# Designing a minibinder for a DUF3467 domain-containing protein

An exposed β-strand poses a double chemical problem: its backbone needs hydrogen-bond partners, while its side chains mix hydrophobic and charged groups that respond differently to burial. The target, a DUF3467 domain-containing protein, presents such a site to an 81-residue minibinder.

Target sequence: MEDFGAQQDPQEMNIEIDEDTAEGTYANLVMVSHTPEEFVIDFIRMVPGVPKAKVKHRVLVTPSHAKRILAALEENVERYENAHGEIDPPDHPDRPMNFGGGVGEA

Starting binder: SSKFTEKDMKEFLISLIELHIEAMERFGPNIDVEFAVDHPPGASDEAWERFYKMLKEIFKEVNKLKDPEKVKEYKKELFGV

The two are predicted to dock like this:
């Protein structure tokens, strides 16, 4: 029997959230790296005038779960863009539609 | 309002290199890092673009080094620290 925690009433779940976590943390930089066994995702807040970057959260996930997170984020971003218009990320790495789902479209 | 100065950019880049060194020491030196970076509050588009270009150029080289001691040497070469 598996629970899909994100889809259930929080009061009936084994999932608990404390107040600091429930407030969330603003992050404006994410470092993503991996070893063969895991992905490491560091959520960081860059504050002008503060000389050191502070890691707010470090999340470790398996490579398979990282791939599932990527797919979920992509889908949610698509829903956002359908409702609010296209997002223009900085750096302008082009996100041509030809590369959206796969590599090798030349 | 805060400004994103050359000193801020330098100090933040140093901090990110140091964080990567910590990751190499903790998880093993054979890691690559990529970034998703938002436009910082109070920075002009010009300052932001310079920072992001420097970040990409630096970590293109850092990702080749696969040795935290070599990354420390590269940091010292770039920033004197």
């Amino acid at each position: 029997m598996e629970d899909f925690g994100a889809q259930q009433d929080p009061q009936e779940m084994n999932i608990e959230i404390d107040e600091d976590t429930a407030e969330g943390t603003y992050a404006n930089l994410v470092m993503v790296s991996h070893t063969p066994e895991e992905f490491v995702i560091d959520f960081i807040r860059m504050v002008p005038g503060v000389p050191k970057a502070k890691v707010k959260h470090r999340v470790l996930v398996t490579p398979s779960h990282a791939k599932r997170i990527l797919a979920a984020l992509e889908e949610n971003v698509e829903r956002y863009e359908n409702a609010h218009g296209e997002i223009d990320p900085p750096d302008h790495p082009d996100r041509p539609m030809n590369f959206g789902g796969g590599v090798g479209e030349a | 309002s805060s400004k994103f100065t050359e000193k801020d950019m330098k100090e933040f880049l140093i901090s990110l290199i140091e964080l990567h060194i910590e990751a190499m020491e903790r998880f093993g030196p054979n890691i690559d890092v990529e970034f998703a970076v938002d436009h910082p509050p109070g920075a002009s588009d010009e300052a932001w673009e310079r920072f992001y270009k420097m970040l990409k150029e630096i970590f293109k080289e850092v990702n080749k080094l696969k040795d935290p001691e070599k990354v420390k040497e590269y940091k010292k070469e770039l920033f004197g620290v």

All structures and binding outcomes here are computed, not measured. Each candidate is made from, and compared with, the reference, meaning the best design so far. Residues belong to the binder unless marked as the target's.

## p.Phe4Tyr and p.Ala36Tyr

Problem: What follows from placing tyrosines in the N-terminal loop and the strand?

Solution: The candidate underperforms in silico. In the reference, Phe4 touches target Met46 and Pro48, and Ala36 pairs with the backbone of target Val30. The mutant cannot be placed reliably, so contacts offer no explanation.

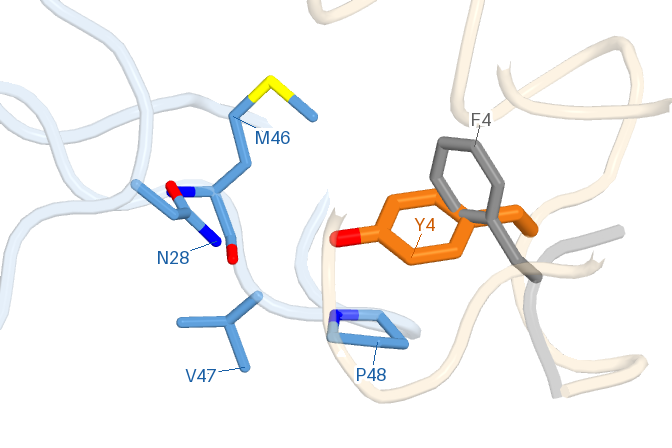
The p.Phe4Tyr site, with the old side chain gray, the new one orange, and target residues including Met46 and Pro48 blue. Here and below, any dashes link polar atoms that lie close in one sampled model; a bond that most other predictions lack is treated as absent in the text.

## p.Asp8Ser and p.Leu16Gln

Problem: How do two neutral polar residues fare in helix 1?

Solution: Predicted affinity is far lower. Asp8 originally contacts target Pro48 and Gly49, and Leu16 meets target Leu29. Losing hydrophobic contact may matter, but the mutant's pose is uncertain and neither mutation is isolated.

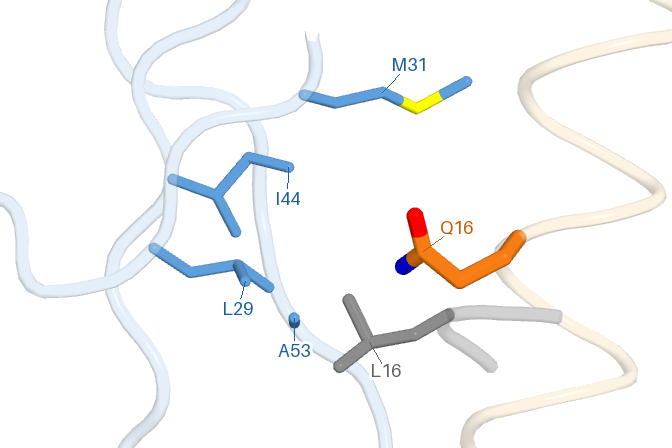
The p.Leu16Gln site with target Leu29, Met31, Ile44 and Ala53.

## p.Tyr52Lys

Problem: What happens when lysine replaces this helix 2 tyrosine?

Solution: Predicted affinity is essentially unchanged, and the starting design remains the reference. Tyr52 hydrogen-bonds to target Asp91, whereas lysine finds no lasting partner, suggesting that the bond is dispensable.

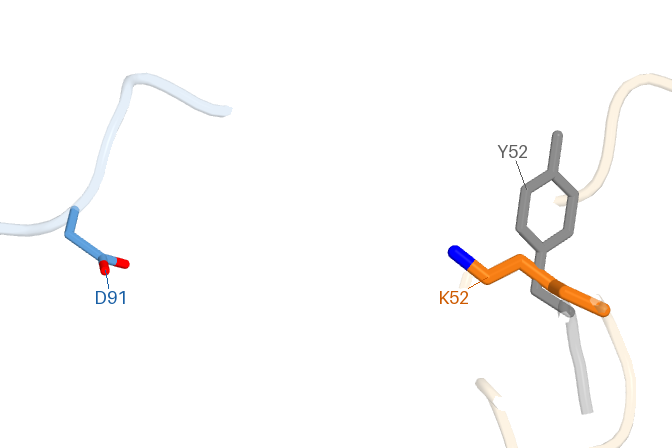
The p.Tyr52Lys site with target Asp91.

## p.Ala23Lys

Problem: How does a long, cationic side chain fare late in helix 1?

Solution: It far outperforms alanine in silico, and this candidate becomes the reference. Ala23 only grazes target Arg58. Lys23 lies against that arginine, hydrogen-bonds to target Ser33 and forms a salt bridge with target Asp42. Its length probably lets the charged tip reach partners beyond alanine's range.

Nearby, Ile31 gains contact with target His34, and the Asp32 backbone bonds to target Ser33. Trp48 and Tyr52 release target Pro90 and Asp91.

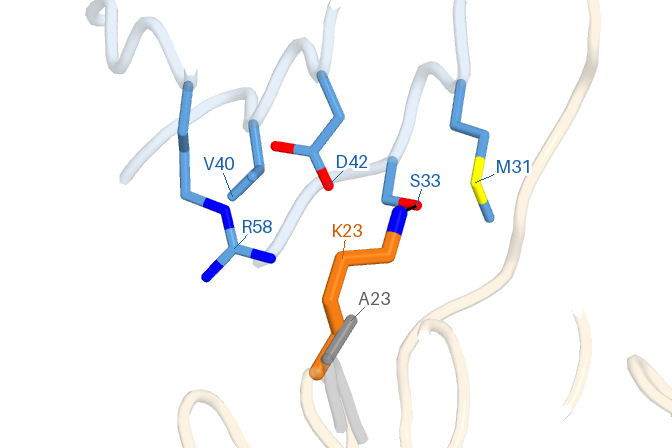
The p.Ala23Lys site with target Ser33, Asp42 and Arg58.

## p.Ile31Leu

Problem: Does moving a methyl branch matter in the loop before the strand?

Solution: The calculation disfavors it. Both isomers touch target Ser33 and His34, but neighboring Asp32 loses its backbone bond to target Ser33. Branching may influence how the loop sits.

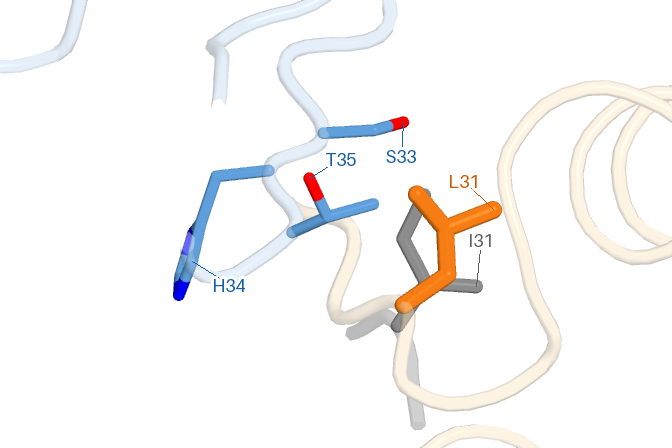
The p.Ile31Leu site with target Ser33, His34 and Thr35.

## p.Val37Ser

Problem: What does a small hydroxyl side chain do in the strand?

Solution: The candidate ties in silico and is not kept. Valine's packing against target Leu29 gives way to a hydrogen bond with the backbone of target Asn28, plausibly an even trade.

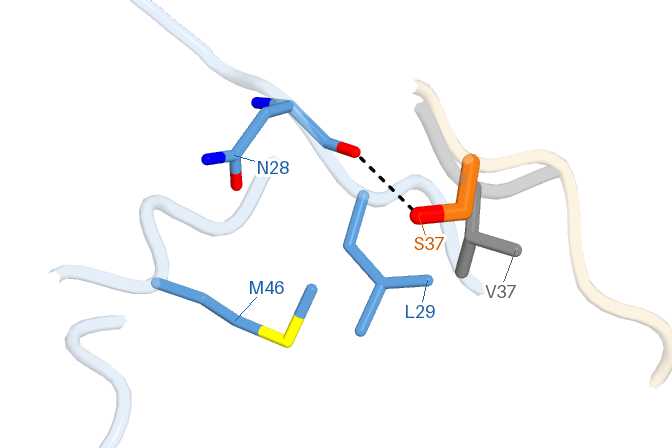
The p.Val37Ser site with target Asn28 and Leu29, the old binder overlaid on the new pose.

## p.Phe12Lys and p.Leu19Phe

Problem: What if helix 1 loses one aromatic ring and gains another?

Solution: Predicted affinity is lower. Phe12 spreads across target Met46, Val47 and Val50 through Ala53. Lysine packs less widely, although it bonds to the backbone of target Val47 and Val50. Phe19 keeps target Val55 but exchanges target Met31 for Ile44 and Ala53. Either mutation could be responsible.

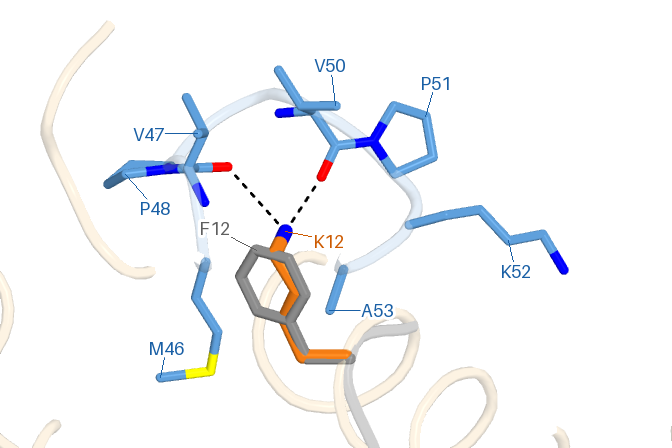
The p.Phe12Lys site with target Met46, Val47, Val50 and Ala53.

## p.His39Trp

Problem: How does a larger ring fare in the loop after the strand?

Solution: The calculation is indifferent, so the reference stands. Histidine has no stable target partner, and tryptophan merely brushes target Pro90, probably burying little extra surface.

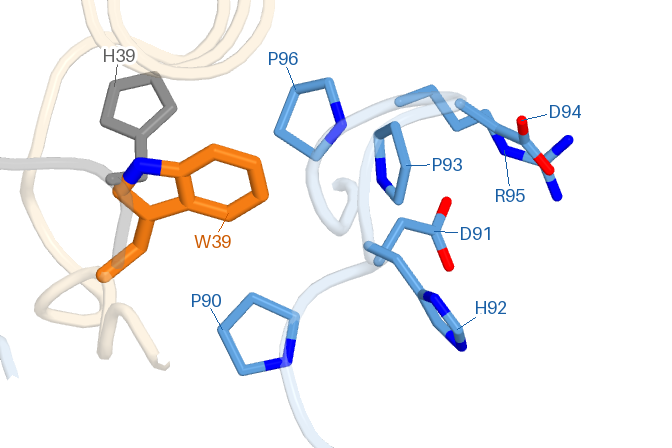
The p.His39Trp site with target Pro90 through Pro96.

## p.Phe27Val

Problem: What comes of a smaller hydrophobic residue at the end of helix 1?

Solution: It underperforms in silico. Phenylalanine spans target Glu38, Val40, Arg58 and Leu60, while valine reaches only target Thr35. The Asp32 bond to target Ser33 also disappears. The ring seems to cover this patch and help position the adjoining loop.

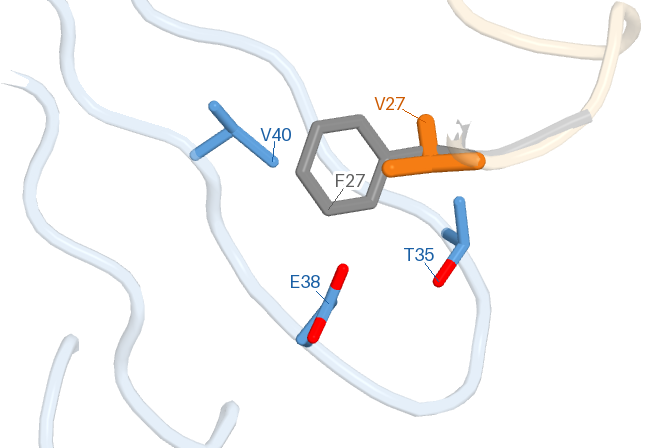
The p.Phe27Val site with target Thr35, Glu38 and Val40, the old binder overlaid on the new pose.

## p.Ala36Leu

Problem: How does the strand respond to leucine in place of alanine?

Solution: Predicted affinity falls. The backbone bond to target Val30 is lost, and leucine only skims target Leu29 and Val30. Asp32 switches its backbone bond from target Ser33 to His34, suggesting that added bulk shifts the pairing.

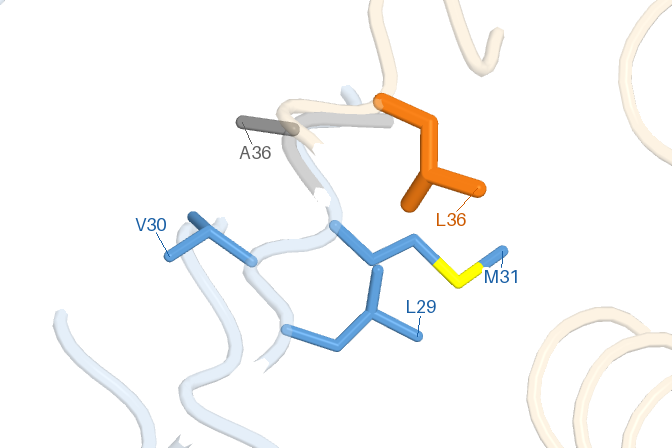
The p.Ala36Leu site with target Leu29, Val30 and Met31.

## p.Ala36Val

Problem: What about β-branched valine at the same position?

Solution: It is strongly disfavored by the calculation. Valine generally suits strands and keeps the bond to target Val30, yet Asp32 loses its bond to target Ser33. A preference for small size fits every variant here, although the contacts do not explain so large a penalty.

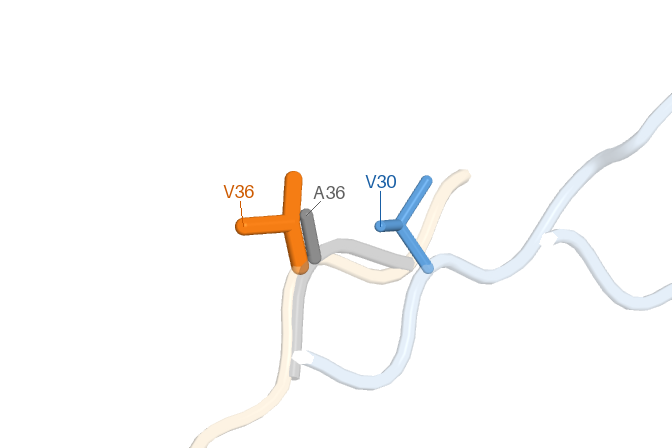
The p.Ala36Val site with target Val30.

## p.Glu11Ile and p.Asp38Leu

Problem: What if acidic residues in helix 1 and the strand become hydrophobic?

Solution: Predicted affinity is much lower. Position 11 still touches target Pro51, and position 38 still pairs with target Asn28. Elsewhere, Asp32 loses its bond to target Ser33, and the charge of Lys23 nears target Arg58. Removing acids may worsen the electrostatics, but the two effects cannot be separated.

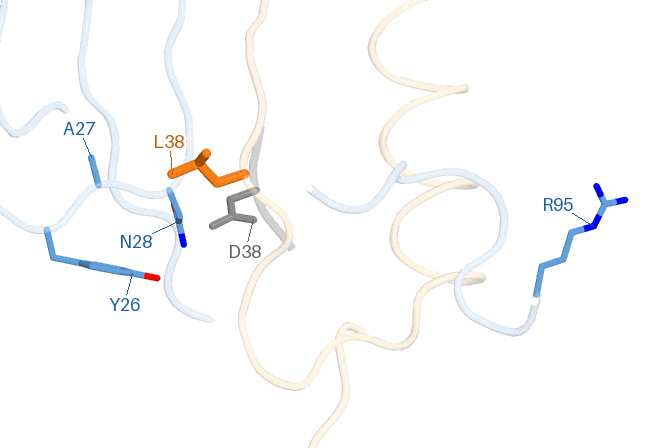
The p.Asp38Leu site with target Tyr26, Asn28 and Arg95.

## p.Phe12Tyr and p.Glu34Arg

Problem: How does a hydroxyl in helix 1 combine with charge reversal in the strand?

Solution: The pair underperforms in silico. Tyr12 keeps most of the ring's packing and bonds to the backbone of target Val47 and Val50, while Arg34 preserves pairing with target Val32. The cost may lie in the binder's loop, where Ile31 releases target His34 and Asp32 loses its bond to target Ser33.

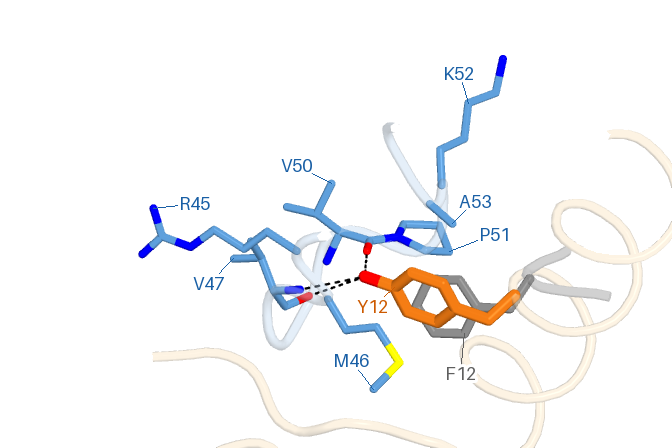
The p.Phe12Tyr site with target Met46, Val47 and Val50.

## p.Lys3Thr

Problem: Does removing a charge near the N-terminus matter?

Solution: Predicted affinity holds steady, and the mutation is not retained. Lysine hardly reaches target Pro48 and Gly49, and threonine just grazes that proline, consistent with a peripheral position.

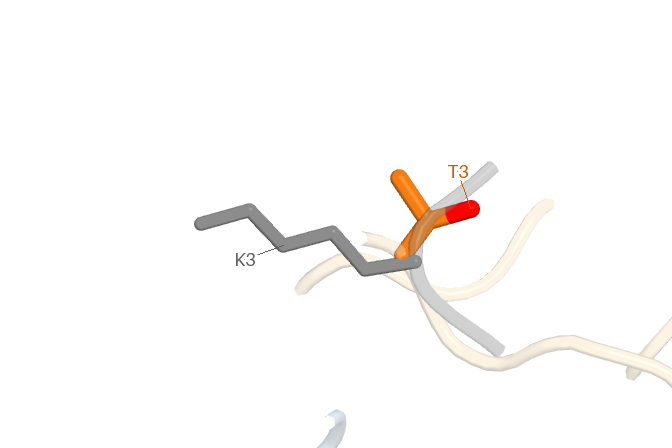
The p.Lys3Thr site, the old binder overlaid on the new pose, with no target residue near enough to draw.

## p.Asp38Glu

Problem: What does lengthening this acidic strand residue do?

Solution: The candidate matches the reference in silico without replacing it. Glutamate keeps the packing and backbone bond with target Asn28 and adds a hydrogen bond to target Tyr26. Competition from water may limit that bond's value.

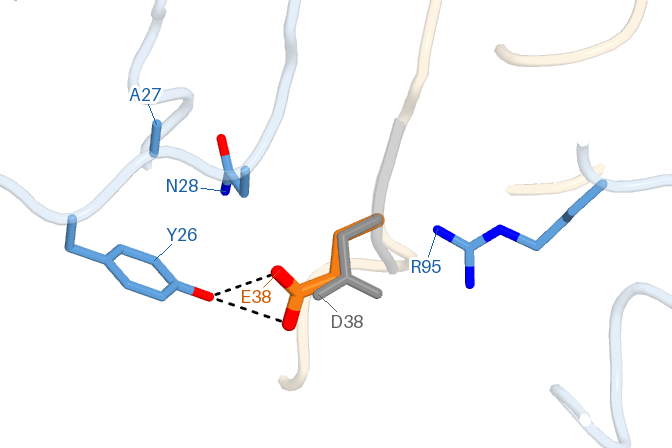
The p.Asp38Glu site with target Tyr26, Asn28 and Arg95.

## p.Glu11Gln and p.Ser15Asn

Problem: How do two amides fare in helix 1?

Solution: The calculation shows no clear preference, so neither is kept. Gln11 touches target Pro51 as glutamate does, and Asn15, like serine, only skirts target Lys52 and Ala53. A charge at position 11 appears unnecessary.

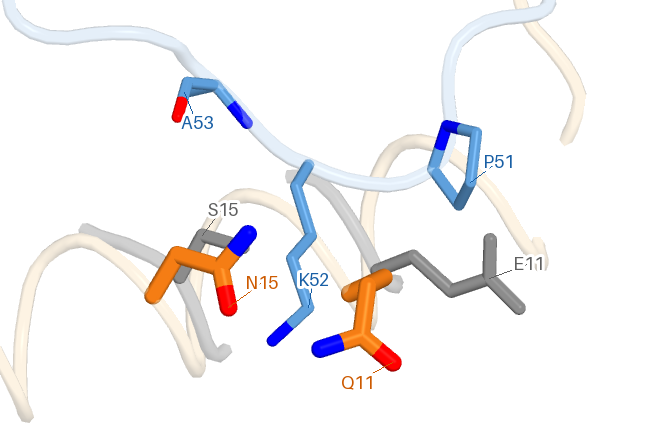
The p.Ser15Asn and p.Glu11Gln sites with target Pro51, Lys52 and Ala53.

## p.Asp32Lys and p.Phe35Tyr

Problem: How does charge reversal in the loop combine with a hydroxyl in the strand?

Solution: Predicted affinity is higher, and both mutations enter the reference. Lys32 retains the backbone bond to target Ser33. Tyr35 keeps target Met31, leaves target Leu29, and gains packing and a backbone-to-backbone bond with target Gly104. Ser15 also bonds to the backbone of target Ala53, and Leu16 replaces Leu19 against target Met31. Engaging the target's tail may help, but neither mutation can be credited alone.

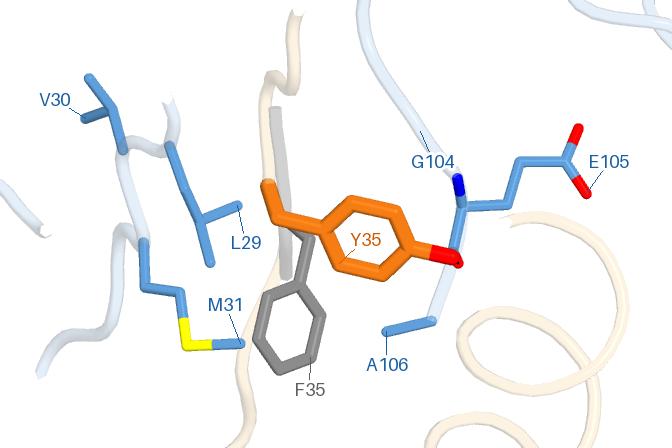
The p.Phe35Tyr site with target Leu29, Met31 and Gly104.

## What this target wants from a binder

The best design carries p.Ala23Lys, p.Asp32Lys and p.Phe35Tyr. It far outperforms the start in silico, with a confidently predicted interface.

Final sequence: SSKFTEKDMKEFLISLIELHIEKMERFGPNIKVEYAVDHPPGASDEAWERFYKMLKEIFKEVNKLKDPEKVKEYKKELFGV

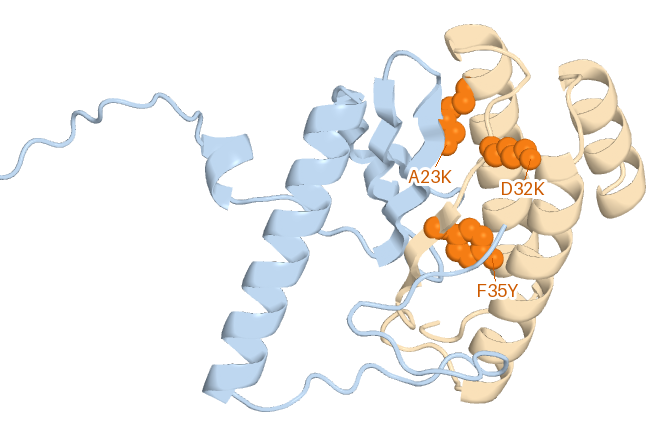
The final complex, with the target pale blue, the binder pale orange and the mutated side chains as orange spheres.

Along helix 1, the predictions favor lysine at 23 to reach target Asp42 and Ser33, and a broad ring at 27 over target Val40 and Leu60. Hydrophobic Phe12, Leu16 and Leu19 also appear worth keeping, though that evidence comes from paired mutations.

In the strand, they favor backbone pairing from positions 34, 36 and 38 to target Val32, Val30 and Asn28, with small alanine at 36 and either acid at 38. Isoleucine is preferred at 31, and Lys32 and Tyr35 are favored together. Positions 3, 37, 39 and 52 tolerate the substitutions tried.

The predictions argue against enlarging residue 36, shrinking residue 27, or making 11 and 38 hydrophobic together. They also favor preserving the bond from the backbone of residue 32 to target Ser33, since every candidate that loses it underperforms in silico.